Biochemist: What surface of the target, a bacterial cold-shock protein, does this antibody Fv cover?

Structural biologist: Mostly loops, one of them rich in arginine, along with a neighbouring patch of aromatic side chains. The structures and the effect of every swap are computed, not measured.

Biochemist: The target sequence is: MAVGIVKWFNDEKGWGFIKQEAGPDVFVHYSQISGDGRRRLIENETVEFEIKEGPKGLQAINVVRGEAS

The starting design, numbered sequentially along each chain, is: VH: EVQLQQFGAELVKPGASVKISCKASGYTFTSFYIDWVKQSHGKSLEWIGDIDAGDSGIVYNQKFKGKATLTVDKSSSTAYMELRSLTSEDTAIYYCARKKEFSLDHWGQGTSVTVSS VL: DIVMTQSPSSLSVSAGEKVTMSCKSSQSLFDIFNGKNEVAWYQQKPGQPPKLLISGASTRESGVPDRFTGSGSGTDFTLTISSVQAEDLAVYYCQNALELPLTFGAGTKLELK

Backbone model:
Amino acid sequence: MAVGIVKWFNDEKGWGFIKQEAGPDVFVHYSQISGDGRRRLIENETVEFEIKEGPKGLQAINVVRGEAS
Amino acid sequence: EVQLQQFGAELVKPGASVKISCKASGYTFTSFYIDWVKQSHGKSLEWIGDIDAGDSGIVYNQKFKGKATLTVDKSSSTAYMELRSLTSEDTAIYYCARKKEFSLDHWGQGTSVTVSS
Amino acid sequence: DIVMTQSPSSLSVSAGEKVTMSCKSSQSLFDIFNGKNEVAWYQQKPGQPPKLLISGASTRESGVPDRFTGSGSGTDFTLTISSVQAEDLAVYYCQNALELPLTFGAGTKLELK
């Protein structure tokens, strides 16, 4: 389980990057964001996630959005 | 049961503005986008844009930027769309819909906007 | 913007017949990150709003009868109704569900003889 800050998220494409406290930026796709509703992240939002190897490098899975800003 | 309630008709004059509403119930309003879709008679469906009911973030279809303005009122679980500078080309049925991922899984009944000459 | 092209524009069939309609996109709708072809199909009966039938090219929404089958991949997609019922009279739309803006085909109108 890792914690990071959303670096940016493209609402049109449904993906972006999470900045970790230590380590490389981690790719996040909307399909990995927990919940049934809309799946987007907001720049500077805190998230919890797991890291796996994905098709284009490290990818976040089981992403849980933090508190609402 | 998920429901999106719209009112049926608006008759407006050219150059005026109209604001139409979409009241949501049966789910957590702030967890979903509300999308707006235009359907002109004899034409296909056109996506206008969406609004995140939780943080009010909006994406407009470029075609409707400057024509449509999307807002939400969280306390009443209601989404609004204002159309400005109305012309006969704006005559259509306007739907609100709940977005799940990139599909629209529940739709309102539509509001018919008629711009009289 | 992704262009969705549907054919035919209309079909006239008898109840109980099999119907197939086509939807083609101007670019691949395969999402490599979730392994799905991001296409949705909608049914719009006269005087009603559209209703979501199929998402992810082939996943039926809850309450949609088994006779509705979505298939296809890449840029070529098909909606099939295995045995048309009287209540299936509608216009059917496909939608790009890969990215914004959401875009729709022009529809296929199903008429019953």
């Amino acid at each position: 389980m890792a914690v990071g800050i959303v670096k940016w998220f493209n609402d049109e494409k449904g993906w972006g990057f999470i900045k970790q406290e230590a380590g490389p930026d981690v790719f996040v796709h909307y399909s990995q964001i927990s919940g049934d509703g809309r799946r987007r992240l907001i720049e500077n939002e805190t998230v919890e996630f797991e890291i796996k190897e994905g098709p284009k490098g490290l990818q976040a899975i089981n992403v849980v959005r933090g508190e609402a800003s | 049961e998920v429901q999106l309630q719209q009112f049926g008709a608006e008759l407006v004059k050219p150059g005026a503005s109209v604001k139409i509403s979409c009241k949501a119930s049966g789910y957590t309003f702030t967890s979903f986008y509300i999308d707006w879709v235009k359907q002109s008679h004899g034409k296909s469906l056109e996506w206008i844009g969406d609004i995140d009911a939780g943080d009010s973030g909006i994406v407009y279809n470029q075609k409707f930027k400057g024509k449509a303005t999307l807002t939400v009122d969280k306390s009443s679980s209601t989404a609004y769309m204002e159309l400005r500078s109305l012309t006969s080309e704006d005559t259509a049925i306007y739907y609100c819909a709940r977005k799940k991922e990139f599909s629209l899984d529940h739709w309102g009944q539509g509001t018919s906007v008629t711009v009289s000459s | 913007d992704i262009v969705m092209t549907q054919s035919p524009s209309s079909l006239s069939v008898s109840a109980g017949e099999k119907v197939t309609m086509s939807c083609k996109s101007s670019q691949s709708l395969f999402d490599i990150f979730n392994g799905k072809n991001e296409v949705a199909w909608y049914q719009q009966k006269p005087g009603q709003p559209p209703k979501l039938l199929i998402s992810g090219a082939s996943t039926r929404e809850s309450g949609v009868p088994d006779r509705f089958t979505g298939s296809g991949s890449g840029t070529d997609f098909t909606l099939t109704i295995s045995s048309v019922q009287a209540e299936d009279l509608a216009v059917y739309y496909c939608q790009n569900a890969l990215e914004l803006p959401l875009t729709f085909g022009a529809g296929t109108k199903l008429e019953l003889k």

The first step combines heavy-chain Asp52Leu with light-chain Phe33Met and Leu100Tyr. Asp52 pairs with target Arg38 and Arg40, Phe33 lies against target Phe27, His29, Pro55 and Lys56, and Leu100 makes a backbone hydrogen bond to target Glu12. What happens?

Structural biologist: Predicted affinity decreases sharply, and the binder cannot be placed reliably. Lost charge pairing or aromatic contact could be responsible, but the swaps can't be separated.

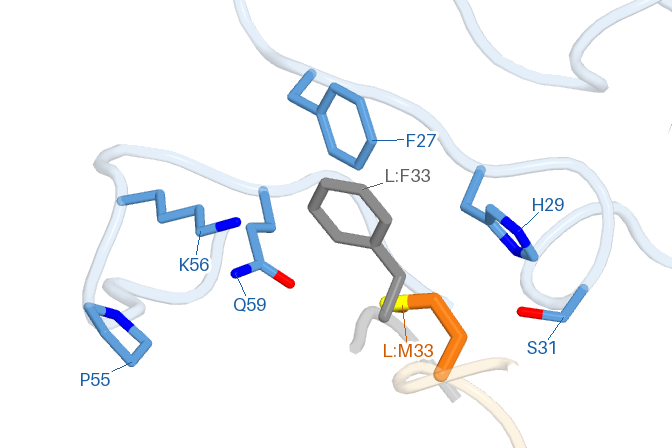
Light-chain Phe33Met near target Phe27, His29, Pro55 and Lys56, with the old side chain gray, the new one orange and target residues blue. Throughout, dashed lines are the polar contacts of just the one model drawn; the text goes by what most predictions agree on, which may be fewer bonds.

Biochemist: What about heavy-chain Val59Glu, in CDR-H2? The valine rests on target Asp11.

Structural biologist: Predicted affinity is essentially unchanged, so the parent, our best design so far, stays. Glutamate still touches Asp11, and its like charge beside target Asp11 and Glu12 seems tolerated.

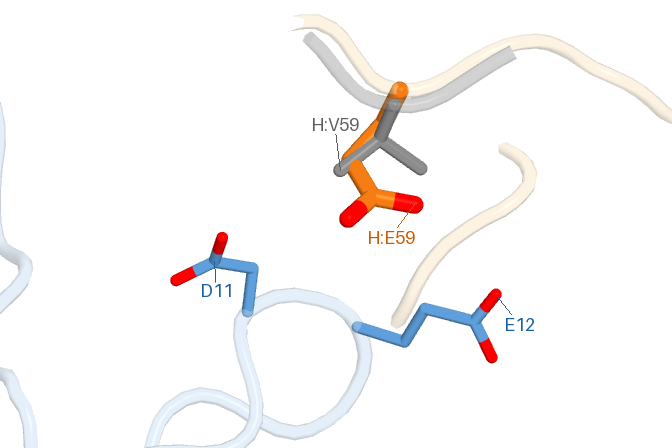
Heavy-chain Val59Glu beside target Asp11 and Glu12.

Biochemist: Next come heavy-chain Asp55Glu and Val59Gln with light-chain Leu98Pro. Asp55 pairs with target Arg40 and touches Ile42, Val59 meets target Asp11, and Leu98 grazes target Lys13.

Structural biologist: The modelled interface deteriorates badly, leaving no dependable binding arrangement, and the swaps are dropped. Proline might distort CDR-L3, or the longer acid might fit poorly.

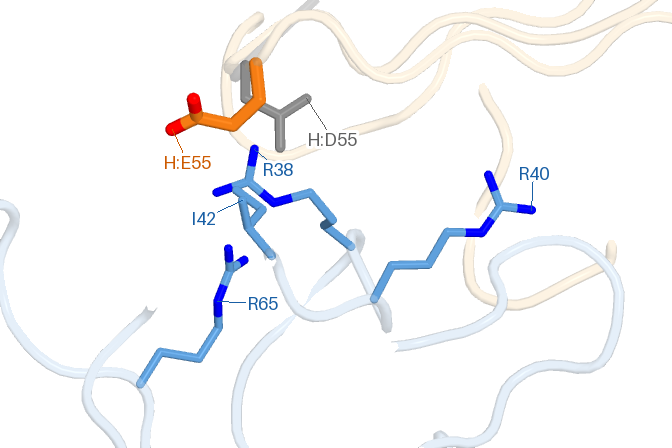
Heavy-chain Asp55Glu near target Arg38, Arg40, Ile42 and Arg65.

Biochemist: And heavy-chain Asp52Tyr and Lys99Tyr with light-chain Glu99Asp? Asp52 holds target Arg38 and Arg40, Lys99 has no consistent partner, and Glu99 forms a salt bridge with target Lys13.

Structural biologist: That set is expected to hurt, so the parent stands. The placement is too uncertain to read contacts, though removing one acid and shortening another could weaken charge pairing.

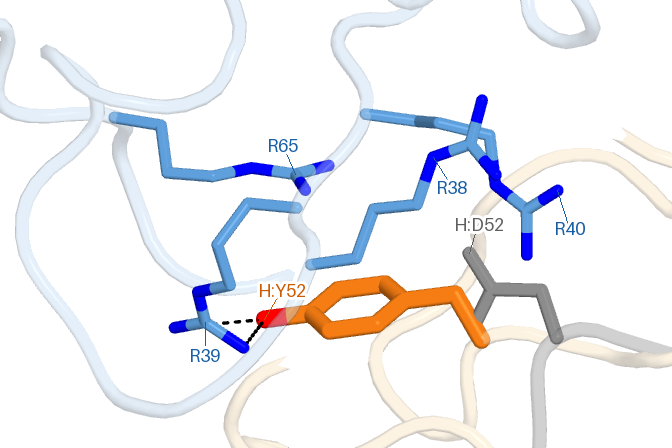
Heavy-chain Asp52Tyr near target Arg38, Arg39 and Arg40.

Biochemist: Heavy-chain Tyr33, in CDR-H1, lies against target Arg38 and Arg40. What does Tyr33Phe do?

Structural biologist: Predicted affinity increases, making this the new parent. The ring touches the same arginines, so the hydroxyl appears dispensable, but the contacts don't explain the gain.

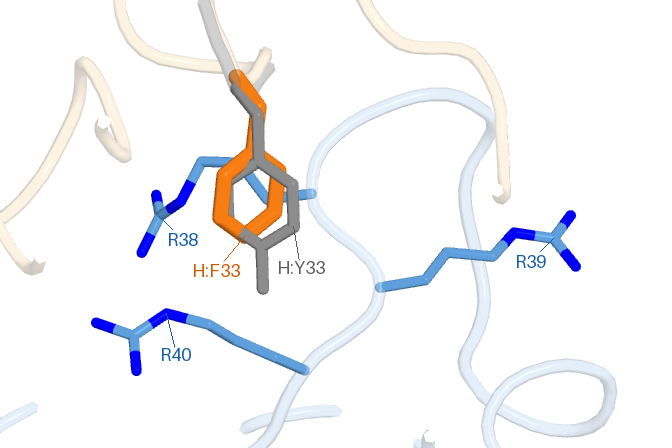
Heavy-chain Tyr33Phe beside target Arg38, Arg39 and Arg40.

Biochemist: Now heavy-chain Gly54Arg and Glu101Asp with light-chain Asn34Asp. Gly54 brushes target Arg38, Glu101 touches target Tyr30 and pairs with Arg39, and Asn34 rests on target His29.

Structural biologist: The modelled interface improves, and all three are kept. Both aspartates retain the earlier contacts. Arg54 leans on target Arg38 and hydrogen-bonds to Ser69, despite the positive charges of Arg38 and Arg65 nearby. Its reach may help, but no single swap can be credited.

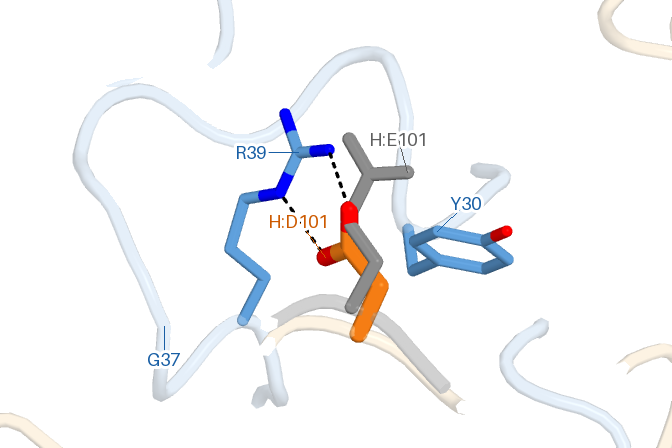
Heavy-chain Glu101Asp with target Tyr30, Gly37 and Arg39.

Biochemist: What about heavy-chain Lys99Arg, in CDR-H3? The lysine now just skims target Gly37.

Structural biologist: It is expected to help and joins the parent. Arginine makes the same glancing contact, so the reason isn't evident at the interface.

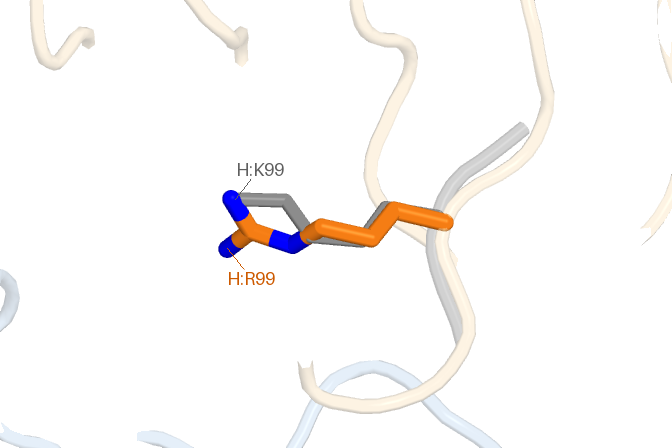
Heavy-chain Lys99Arg, with no target residue near enough to draw.

Biochemist: Light-chain Glu38 is only lightly touching target Tyr30 at this point. And with Glu38Thr?

Structural biologist: Predicted affinity holds level, and the parent stays. Threonine finds no lasting partner, and light-chain Asp34 loses target His29, suggesting that neither contact contributes much here.

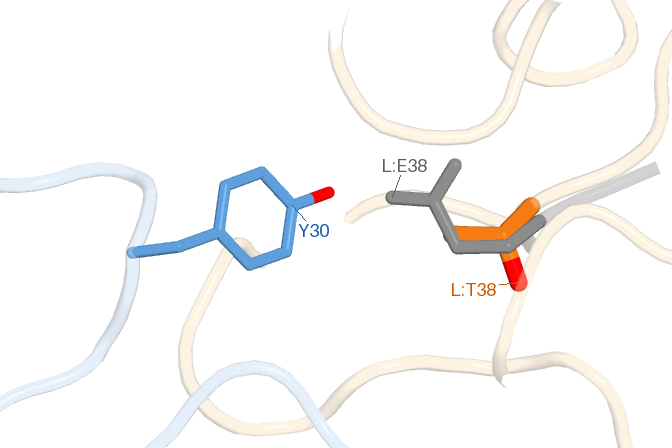
Light-chain Glu38Thr near target Tyr30.

Biochemist: Then light-chain Glu99Asp by itself, where the CDR-L3 glutamate lies along target Lys13 and pairs with its charge.

Structural biologist: Predicted affinity decreases steeply, so glutamate stays. Aspartate keeps the salt bridge, while heavy-chain Asp55 loses one with target Arg38. Perhaps the shorter side chain reaches Lys13 only by shifting the binder. This swap may also have contributed to the earlier loss alongside the two tyrosines.

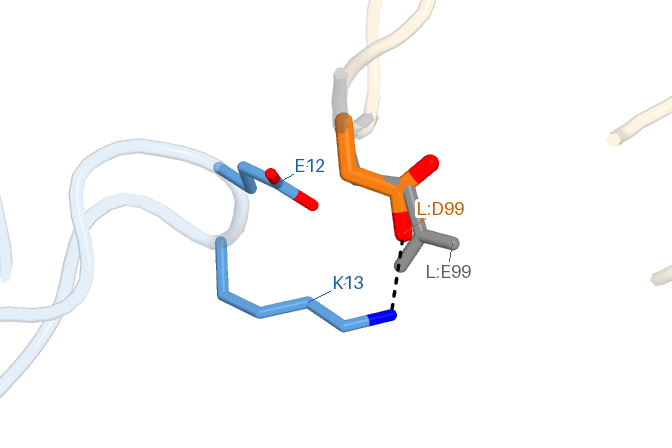
Light-chain Glu99Asp beside target Glu12 and Lys13.

Biochemist: Heavy-chain Gly57, in CDR-H2, makes no regular contact. How does Gly57Lys fare?

Structural biologist: The modelled interface improves, giving a new parent. Lysine forms a salt bridge with target Asp11, the likely benefit, and lies against Arg40 despite their shared charge. Light-chain Ile32 also gains target Pro55. Heavy-chain Asp55 again lets go of target Arg38, so that loss alone probably doesn't explain the previous step.

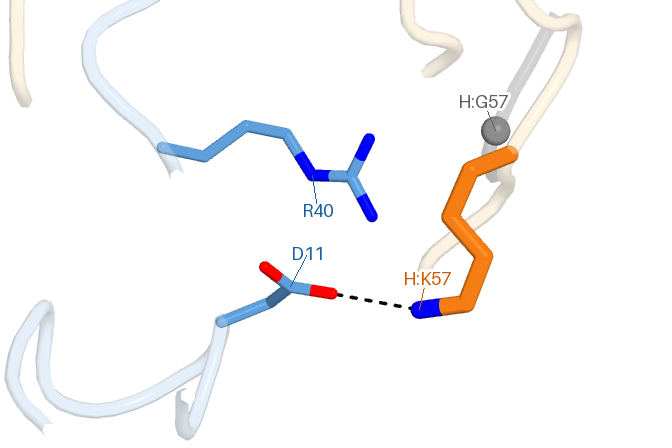
Heavy-chain Gly57Lys with target Asp11 and Arg40.

Biochemist: Next are heavy-chain Phe33Gly, Val59Glu and Ser103Thr. Phe33 contacts target Arg38 and Arg40, Val59 now only grazes target Asp11 and Glu12, and Ser103 has no stable contact.

Structural biologist: Together they are expected to help, and all are carried forward. Gly33 scarcely reaches Arg38, Glu59 rests on Asp11, and Thr103 stays uninvolved. Target Arg38 trades heavy-chain Asp52 for Asp50 as its partner, while heavy-chain Arg54 leaves it to touch target Ile42 and pair with Glu45. Removing the ring may make room for this rearrangement, though that swap isn't isolated.

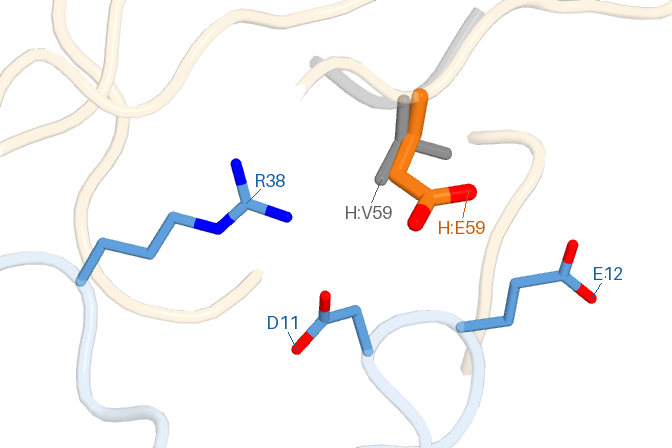
Heavy-chain Val59Glu with target Asp11, Glu12 and Arg38.

Biochemist: What of light-chain Leu100Ile? Leucine touches target Glu12, and their backbones hydrogen-bond.

Structural biologist: The modelled interface is about as good as before, and leucine stays. Isoleucine preserves both interactions, as suits a similar side chain, though heavy-chain Glu59 slips off target Asp11.

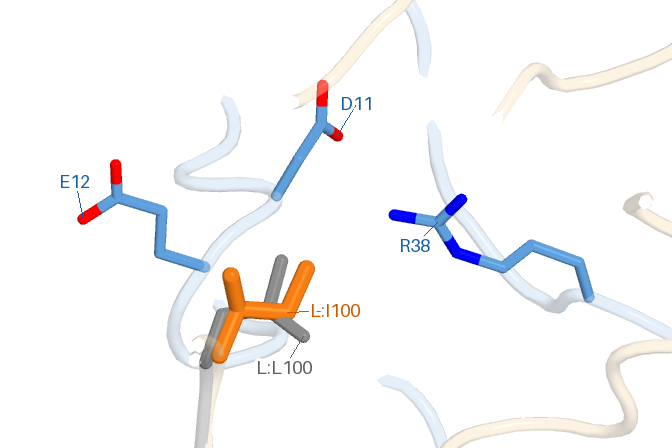
Light-chain Leu100Ile near target Asp11, Glu12 and Arg38.

Biochemist: And light-chain Phe33Trp, where the CDR-L1 ring sits among target Phe27, His29, Pro55 and Lys56?

Structural biologist: There is no clear change in predicted affinity, so the parent stands. Tryptophan keeps those neighbours and adds target Gln59. Phenylalanine apparently covers the useful surface already.

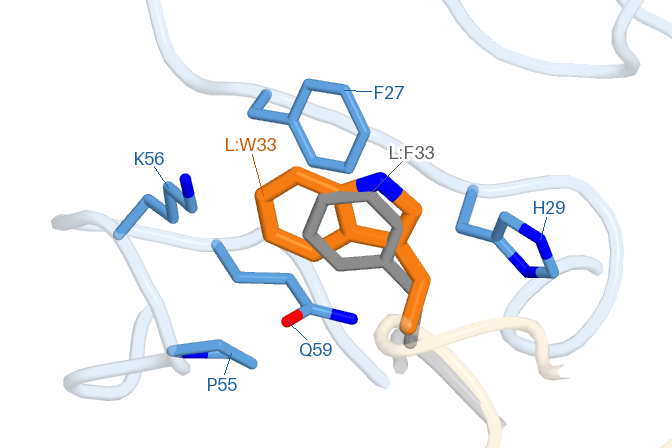
Light-chain Phe33Trp among target Phe27, His29, Pro55, Lys56 and Gln59.

Biochemist: Now heavy-chain Asp52Ala and Asp55Ile with light-chain Leu100Ile. Both aspartates pair with target Arg40, Asp55 also touches Ile42, and Leu100 meets target Glu12.

Structural biologist: These are expected to hurt considerably and are discarded. Ile55 keeps Ile42 and Ile100 keeps Glu12, but the salt bridges to Arg40 vanish. Heavy-chain Ser31 loses its backbone bond to target Arg38, and heavy-chain Arg54 loses target Ile42 and Glu45. Since Leu100Ile alone is neutral, removing one or both acids is the likely cause.

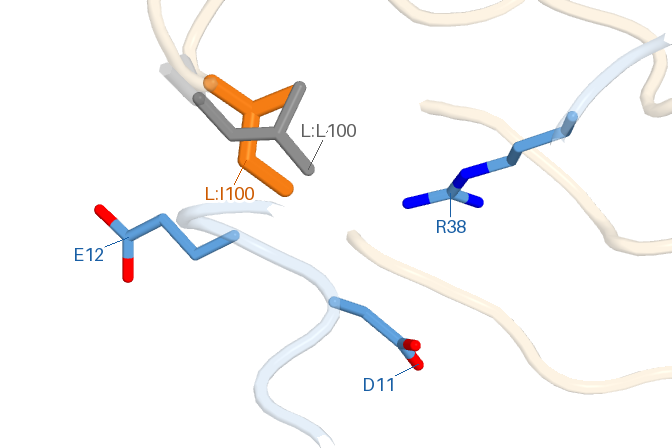
Light-chain Leu100Ile near target Asp11, Glu12 and Arg38.

Biochemist: What about heavy-chain Asp50Asn and Arg54Ile with light-chain Phe33Tyr? Asp50 pairs with target Arg38, Arg54 touches target Ile42 and Arg65 and pairs with Glu45, and Phe33 occupies the patch around target Phe27.

Structural biologist: Predicted affinity decreases, so the parent is retained. Asn50 offers Arg38 a hydrogen bond in place of the salt bridge, Ile54 only skims target Arg40 and Arg65, and Tyr33 loses target Lys56. Any of these might contribute.

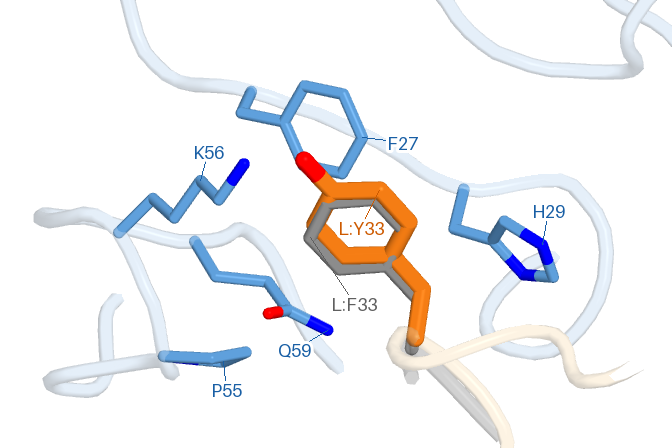
Light-chain Phe33Tyr near target Phe27, His29, Pro55 and Lys56.

Biochemist: Then heavy-chain Ser31Asn, Phe32Leu and Phe102Leu. Ser31 bonds backbone to backbone with target Arg38, Phe32 covers target Asp36 and Gly37, and Phe102 lies against target Glu12, Gly14 and Tyr30.

Structural biologist: The modelled interface deteriorates severely, with no trustworthy placement, and none is kept. Flat rings may fit against these glycines and the tyrosine better than branched leucines, though Ser31Asn could share the blame.

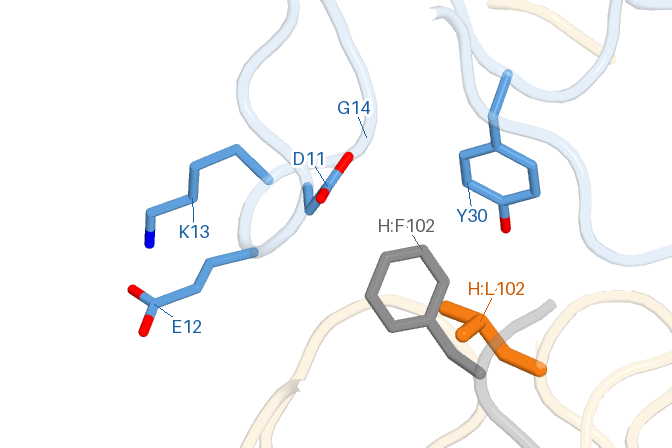
Heavy-chain Phe102Leu near target Glu12, Gly14 and Tyr30.

Biochemist: How does heavy-chain Arg54Gln do alone? The arginine pairs with target Glu45 and touches Ile42, close to positive Arg40 and Arg65.

Structural biologist: Predicted affinity hardly moves, and arginine stays. Glutamine hydrogen-bonds to Arg65, and a few contacts shift elsewhere. That bond and reduced repulsion may offset the lost salt bridge.

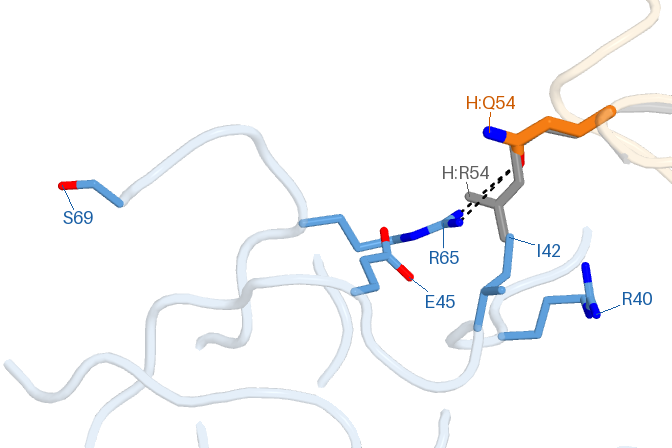
Heavy-chain Arg54Gln with target Arg40, Ile42, Glu45 and Arg65.

Biochemist: And heavy-chain Asp50Ser, at the acid paired with target Arg38?

Structural biologist: It is expected to make little difference, so the parent remains. Serine hydrogen-bonds to Arg38, and light-chain Ile32 gains target Pro55. A neutral polar partner seems sufficient here.

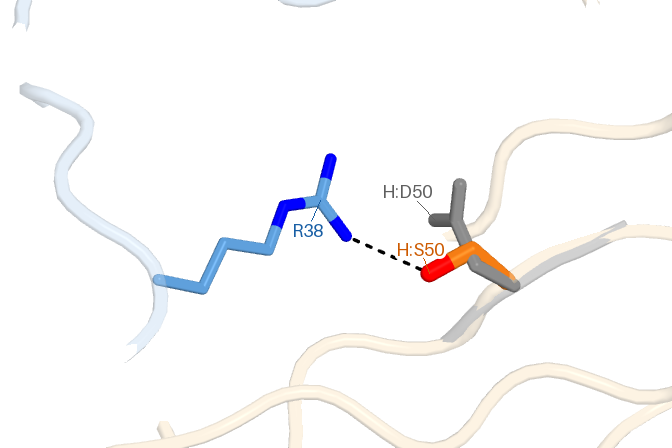
Heavy-chain Asp50Ser beside target Arg38.

Biochemist: Which design comes out best overall?

Structural biologist: The one carrying heavy-chain Tyr33Gly, Gly54Arg, Gly57Lys, Val59Glu, Lys99Arg, Glu101Asp and Ser103Thr with light-chain Asn34Asp. Its interface is confidently modelled, and its predicted affinity is far above the starting design's.

Its sequence is: VH: EVQLQQFGAELVKPGASVKISCKASGYTFTSFGIDWVKQSHGKSLEWIGDIDARDSKIEYNQKFKGKATLTVDKSSSTAYMELRSLTSEDTAIYYCARRKDFTLDHWGQGTSVTVSS VL: DIVMTQSPSSLSVSAGEKVTMSCKSSQSLFDIFDGKNEVAWYQQKPGQPPKLLISGASTRESGVPDRFTGSGSGTDFTLTISSVQAEDLAVYYCQNALELPLTFGAGTKLELK

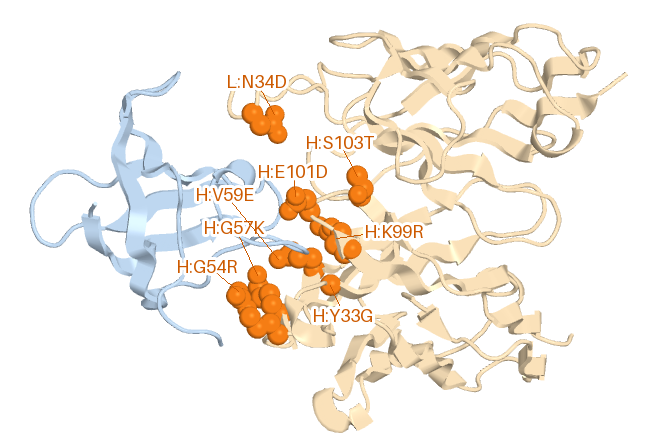
The final complex, with the target pale blue, the binder pale orange and side chains that differ from the start as orange spheres.

Biochemist: So what does this target want from a binder?

Structural biologist: The predictions favor acids facing its arginine loop: heavy-chain Asp52 and Asp55 for target Arg40, and heavy-chain Asp101 for Arg39. They also favor light-chain Glu99 for target Lys13, heavy-chain Lys57 for target Asp11, and arginine over lysine at heavy-chain 99.

Aromatic rings at heavy-chain 32 and 102 and light-chain 33 cover the target around Gly37, Tyr30 and Phe27 respectively, though the case for keeping them rests on combined swaps. Heavy-chain 33 needs no ring, and heavy-chain 50 and 54 accept serine and glutamine respectively. The predictions argue against shortening light-chain Glu99, replacing the acids around target Arg40 with hydrophobic residues, or changing heavy-chain Ser31, Phe32 and Phe102 together.